Shaping a minibinder for dephospho-CoA kinase

The target is dephospho-CoA kinase from an Oscillospiraceae bacterium.

Target sequence: MAIVIGLTGGTGTGKSTVSAYLQTKAAQIIDADRIARKLTEPGSSASAAIINAFPSVALPDGSFDRKALGALVFSDFGARDRLNSLVHPAVLQEIKRQLSASQASLVVVDAPLLFECGLDSLCHVTIGIIADRARRLERITARDALSPAAASARIKAQPEDDFYRSRCDYILENNTDTNDLYQKIDVILKELAP

Starting binder sequence: MDESDDEKVEALIKFFEKFSEENGGDPNFFENFVEALRKKYSLEIIKLIIEVLLNYVGDKLEFFFDNDEEIIEYFAKELEKELKKNE

Co-folded model of the target and the binder:
Amino acid sequence: MAIVIGLTGGTGTGKSTVSAYLQTKAAQIIDADRIARKLTEPGSSASAAIINAFPSVALPDGSFDRKALGALVFSDFGARDRLNSLVHPAVLQEIKRQLSASQASLVVVDAPLLFECGLDSLCHVTIGIIADRARRLERITARDALSPAAASARIKAQPEDDFYRSRCDYILENNTDTNDLYQKIDVILKELAP
Amino acid sequence: MDESDDEKVEALIKFFEKFSEENGGDPNFFENFVEALRKKYSLEIIKLIIEVLLNYVGDKLEFFFDNDEEIIEYFAKELEKELKKNE
């Protein structure tokens, strides 16, 4: 029976570095964002539900206009919530399917919106990655080629550290070099070992 | 980034959220939003403002918007159309 780790954290905290390191420890990584994007592409299994909820984005061929959907959800908070309400259950069901099919002894559900989607309900243990705001800004601007203002906006859209501290079983503070982060991960893995 | 710039981003987000609450669902939302910004900001600043807000909204809908070049290009074209109306 697999141990299922829920891994979450905001942009610039180093969640991808943690995920990659866990993969070197033979973990299977289930990327929730990739699943959600695939489920919501035009022509996907969710296309009919999206068109039913947002008829104005429908195209004659039975698909939907991704740009029109984007414009609608940019301007309408209710549309954003409604789209999330369609997507979140579909992601949860697909991850359940992949967990049931997995033969790995360690599985990581990598999800920035772990709790918001209810994906924590599938996990035996949750790990939140946090980092100082200044560190996150530096990483986002350098790595993602974003202006400091755009990087700040991404951080402000995400939960503060207390959200993760109050919900996760473990917290990894990633304010130093990568080797320190790996050592902290190793401690957690040792604690999870039977 | 200095604290003044961060405070400006926070103020912009609050303005956008209030504008969206009052004007959401309007088919002319983007046009009206750009017009409101034009009363106060230069064209170059408005372009930066739209970039900032796309990153804010995209992060709340990470599956759909985050770093999506098609959506960003769409909004860039809509902004250009609105700016040309004033030439």

All structures and binding effects described here are computed predictions, not experimental findings.

Q: The starting design is our first reference. In its fourth helix, F75 rests against the target's A71 and F74. Would F75→R help or hurt the interaction?

A: Hurt, the prediction says. Arginine keeps the contact with A71 but loses F74. A charged side chain is probably a poor partner for this nonpolar patch.

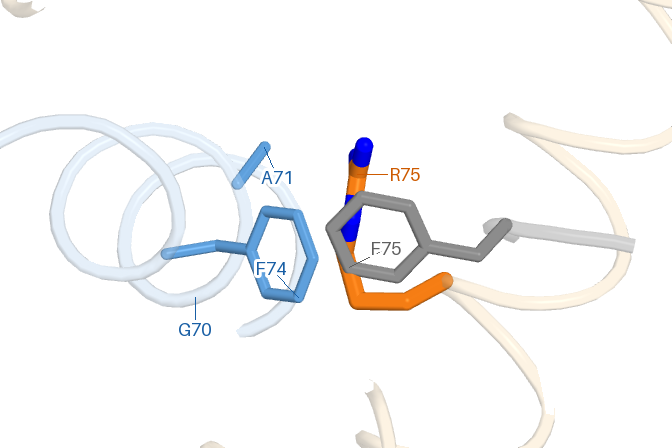
F75→R beside target G70, A71 and F74, with the old side chain gray, the new one orange and target residues blue. Throughout, dashed lines are the polar contacts of just the one model drawn; the text follows the consensus of the predictions, so the two can differ.

Q: Binder F16, in the first helix, also touches target F74. Is F16→Y a gain, a loss or neutral for binding?

A: A predicted gain, and this mutant becomes the reference. Tyrosine still touches the target's F74, adds a hydrogen bond to its backbone and reaches F77. The likely benefit is that the hydroxyl supplies a polar anchor without sacrificing the ring.

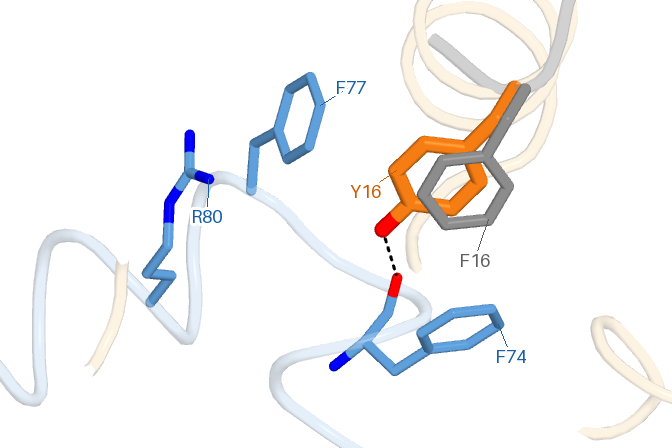
F16→Y with target F74, F77 and R80.

Q: Binder S20, in the first helix, meets target F77, while F63, in the loop after the third helix, sits among target A36, H88, L113 and C117. Would S20→G/F63→L make a stronger or weaker candidate?

A: Neither; the two are modelled as about equal, so the reference stays. Glycine only grazes F77, and leucine trades the target's H88 and C117 for A32 and D33. Leucine may be an adequate nonpolar substitute here, though the replacements could also offset each other.

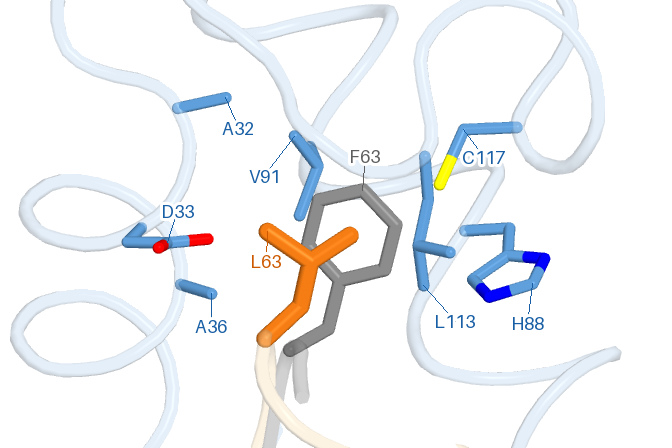
F63→L among target A32, D33, A36, H88, L113 and C117.

Q: Binder G25, in the loop between the first two helices, lightly brushes target S75 and D76. Would G25→Y help or hurt?

A: It is predicted to hurt. Tyrosine lies against target D76 and G78, but binder E17 loses target F77 and binder D59 stops packing against target Q158. The turn may need glycine's flexibility, or the bulky ring may nudge the binder out of position.

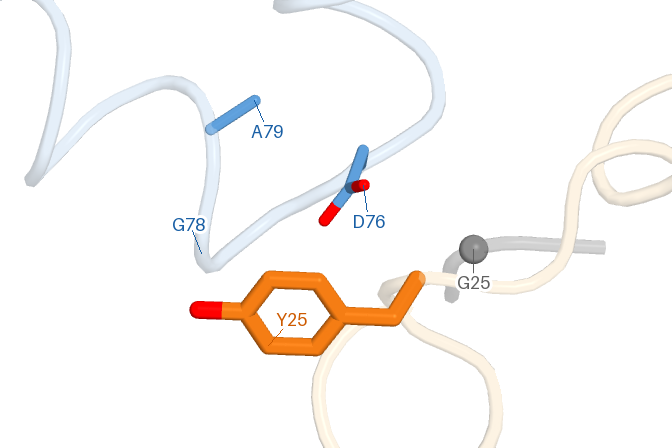
G25→Y near target D76, G78 and A79.

Q: Binder F63 contacts target A36, H88, L113 and C117, and binder F75 contacts target A71 and F74. Does F63→Y/F75→V count as a gain, a loss or neutral?

A: Neutral in the prediction, and neither replacement is kept. Tyrosine exchanges target H88 for A32 and hydrogen-bonds to the backbone of L113, while valine retains both A71 and F74. Both sites keep their nonpolar packing, which may explain the tie, but the separate effects are unknown.

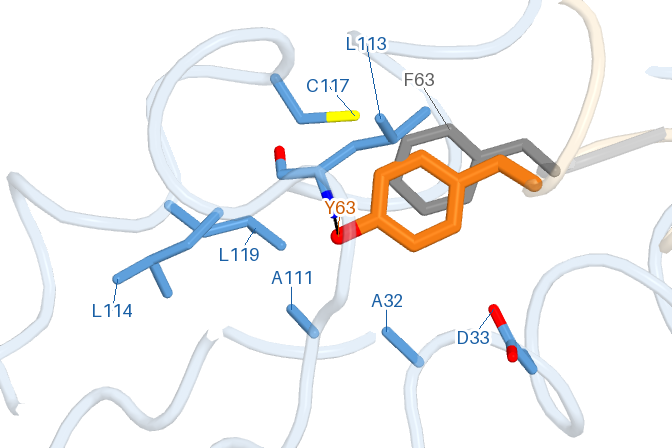
F63→Y with target A32, D33, L113 and C117.

Q: In the binder's second helix, F29 lies against target F74 and S75. Would F29→H be a stronger or weaker candidate?

A: Weaker, by the computed result. Histidine makes hydrogen bonds with the side chain and backbone of target S75 and touches D76, but leaves F74. The new polar bonds, which must compete with water, apparently do not repay the lost aromatic packing.

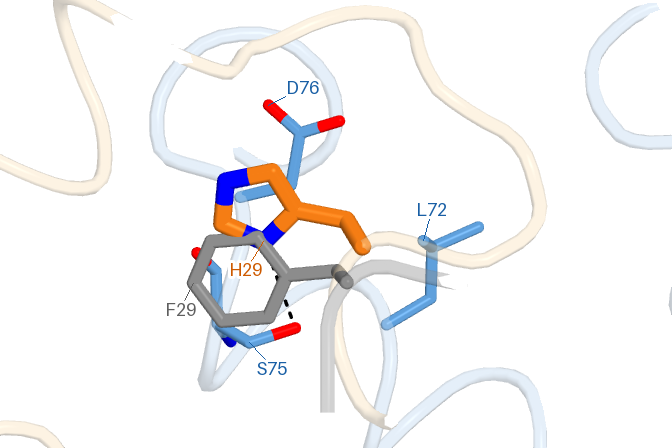
F29→H near target L72, S75 and D76, with the old binder overlaid on the new pose.

Q: In the third helix, binder D59 forms a salt bridge with target R154 and a hydrogen bond with Q158, while binder L61 touches target V73 and R80. Would D59→A/L61→F help or hurt?

A: Help, according to the model, and both replacements enter the reference. Alanine gives up the polar bonds and simply rests against R154. Phenylalanine keeps V73 and R80 and extends to target N84. The larger ring may fill the space better, and alanine generally suits a helix better than aspartate, but neither can be credited alone.

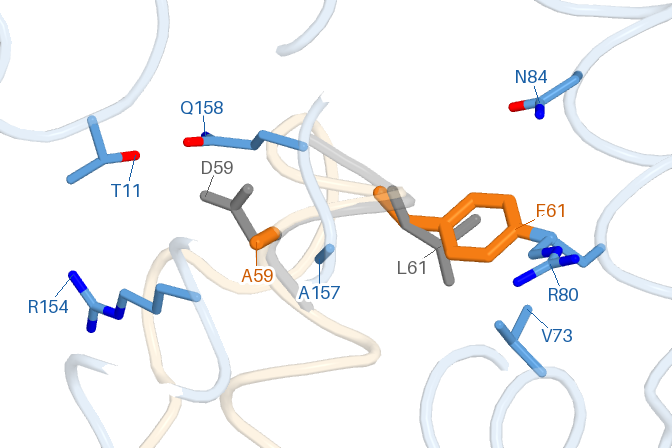
D59→A/L61→F with target V73, R80, N84, R154 and Q158.

Q: Just past the third helix, binder E62 touches target P112 and lies near target D33. Is E62→G a gain, a loss or neutral?

A: A computed gain, carried forward into the reference. Glycine itself makes only a glancing contact with target L113. Elsewhere, binder S20 gains a hydrogen bond to the backbone of target S75, and binder F30 and A59 pick up target F74 and Q158, respectively. Removing a negative charge beside D33 probably relieves repulsion, and a more flexible loop may also settle more easily.

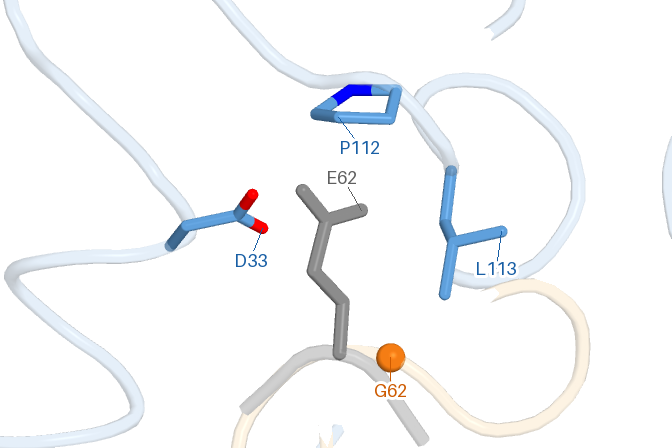
E62→G beside target D33, P112 and L113.

Q: Binder L53, in the third helix, is another neighbor of target F74. Would L53→I make the candidate stronger or weaker?

A: Neither; predicted binding is about the same, and leucine stays. Isoleucine also touches F74, and binder I13 gains a contact with target A153. The two isomers seem to offer much the same nonpolar surface.

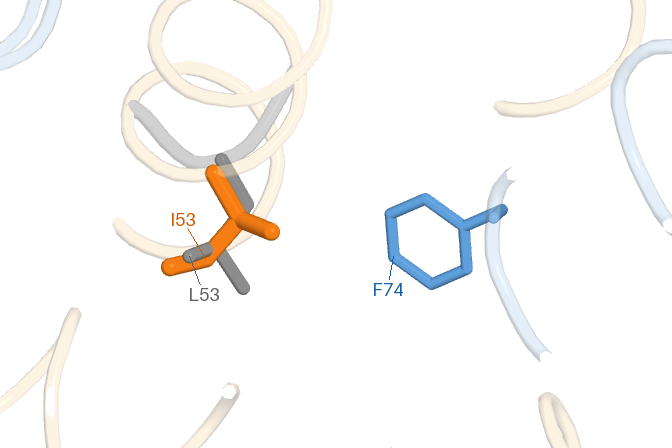
L53→I next to target F74.

Q: Binder K60, in the third helix, skims target A157. Binder D66, in the following loop, has a salt bridge to target R154 and a backbone hydrogen bond to target R37. Would K60→Q/D66→R help or hurt?

A: Hurt, and by a large margin in the prediction. Glutamine settles against A157, while arginine abandons R154 and R37 for a salt bridge with target D33 and a contact with P112. The contacts that binder S20, F30 and A59 gained with E62→G disappear. Placing a positive charge near R154 is a plausible cause, although this mutant cannot separate the two replacements.

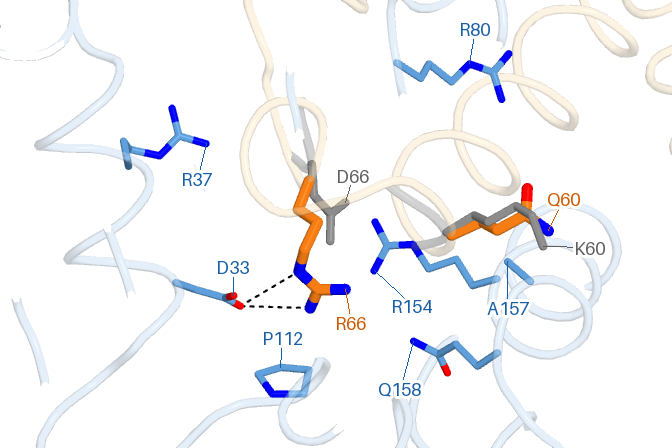
K60→Q/D66→R with target D33, R37, P112, R154 and A157.

Q: In that same loop, binder F63 now touches target A32, D33, A36, H88, L113 and C117, and binder F65 covers target G70, V73 and F74. Is F63→L/F65→L a gain, a loss or neutral?

A: A predicted loss. L63 leaves its pocket and touches only target V73, while L65 keeps only G70. Since F63→L was tolerated alongside S20→G, the trouble may be F65→L or the removal of both rings together, though the reference has also changed since then.

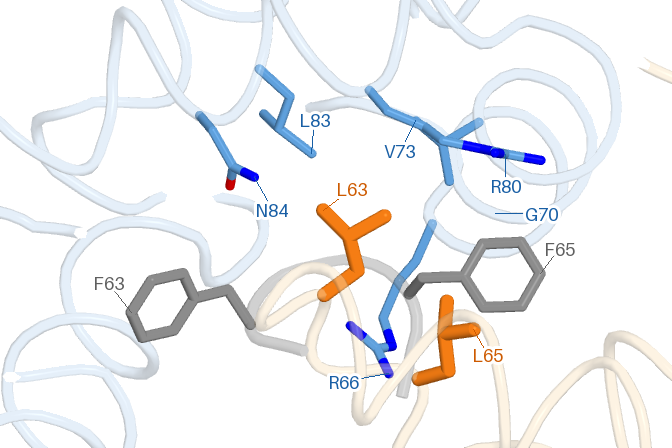
F63→L/F65→L near target R66, G70, V73 and R80, with the old binder overlaid on the new pose.

Q: Binder F30, in the second helix, touches target F74, and the binder's loop residue F64 lies against target R66 and L69. Would F30→M/F64→L be stronger or weaker?

A: Weaker, the model suggests. Methionine maintains the F74 contact. Leucine shifts its packing to target L83 and makes a backbone hydrogen bond to R66, while binder S20 loses its bond to target S75. Flat rings may fit these surfaces better, but either replacement could be responsible.

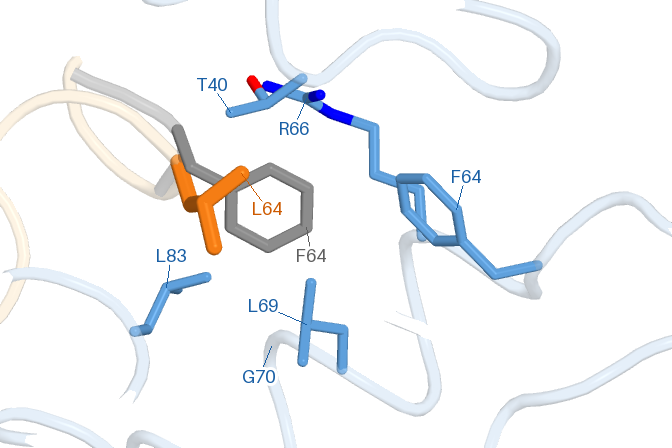
The binder's F64→L among target T40, F64, R66, L69 and L83.

Q: Binder D66 still links the loop to target R37 and R154. Would D66→R on its own help or hurt?

A: It is expected to hurt. Arginine again pairs with target D33 and touches P112 at the cost of both original links, and binder F30 loses target F74. The new salt bridge seems a poor substitute for the old one. The drop is smaller than with K60→Q/D66→R, suggesting that K60→Q added to the damage in that pair.

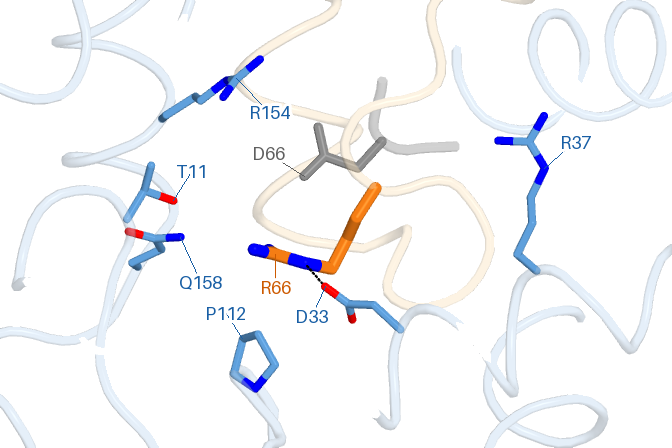
D66→R with target D33, R37, P112 and R154.

Q: Binder E17, in the first helix, leans on target F77. Should E17→M be labelled a gain, a loss or neutral?

A: Neutral, as computed, so glutamate stays. Methionine touches the same ring, and binder Y56 gains target A153. This contact probably relies on the side chain's carbon atoms more than on its charge.

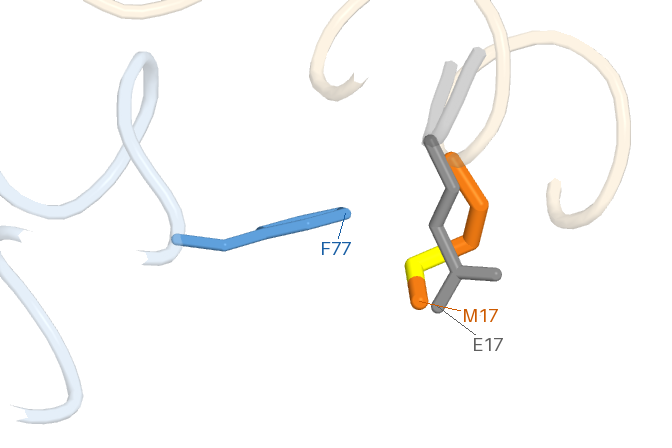
E17→M beside target F77.

Q: In the current reference, binder F75 reaches from the fourth helix to target G70 and F74. Would F75→L be a stronger or weaker candidate?

A: Weaker in the prediction. Leucine keeps both partners and adds target A71, but binder L53 loses target F74 and binder A59 loses target Q158. The local contacts do not explain the result, and neither does size alone, since the smaller valine was tolerated alongside F63→Y in an earlier reference.

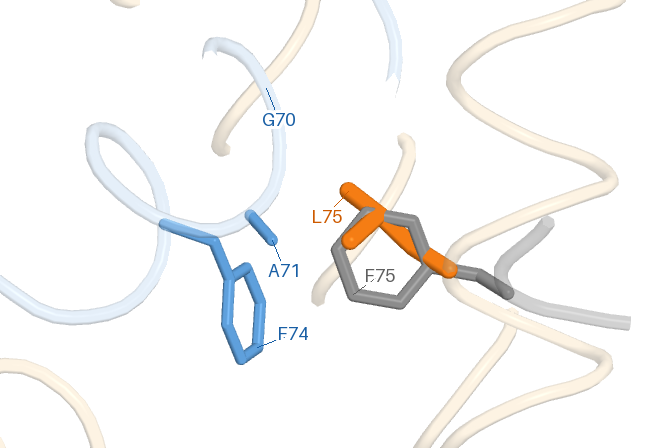
F75→L with target G70, A71 and F74.

The best design overall carries F16→Y/D59→A/L61→F/E62→G and is predicted to be a far better binder than the start.

Final binder sequence: MDESDDEKVEALIKFYEKFSEENGGDPNFFENFVEALRKKYSLEIIKLIIEVLLNYVGAKFGFFFDNDEEIIEYFAKELEKELKKNE

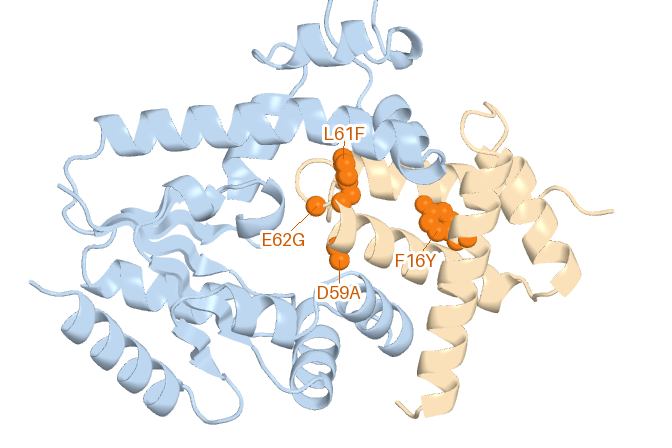
The final complex, with the target pale blue, the binder pale orange and the side chains that differ from the start as orange spheres.

For this target, the predictions favor a nonpolar cradle around its F74, built from binder Y16, F29, F30, L53, L54, V57, F65 and F75. Tyrosine suits position 16, where it keeps the ring contact and, in the final design, hydrogen-bonds to target R80 and the F74 backbone. Phenylalanine is the safest choice at 29 and 75, while 53 accepts leucine or isoleucine. Nearby, position 17 takes glutamate or methionine against target F77.

They also favor an aromatic stretch at the end of the third helix and in the following loop: binder F61, together with A59, then a ring at 63 in the pocket by target A36, L113 and C117, and phenylalanines at 64 and 65. Around these rings, the preferred charges complement the target, with glycine replacing the acid at 62 near target D33, and aspartate at 66 facing target R154. The final model also pairs binder E10 with target K156, and binder D68 and E70 with target R66, though no mutant tests those bridges.

The predictions argue against arginine at binder position 66, tyrosine in the turn at 25, leucine at 75, removing several interface rings at once, and polar replacements that give up contact with target F74. In these models, a new hydrogen bond or salt bridge tends not to pay when it displaces an interaction that already fits.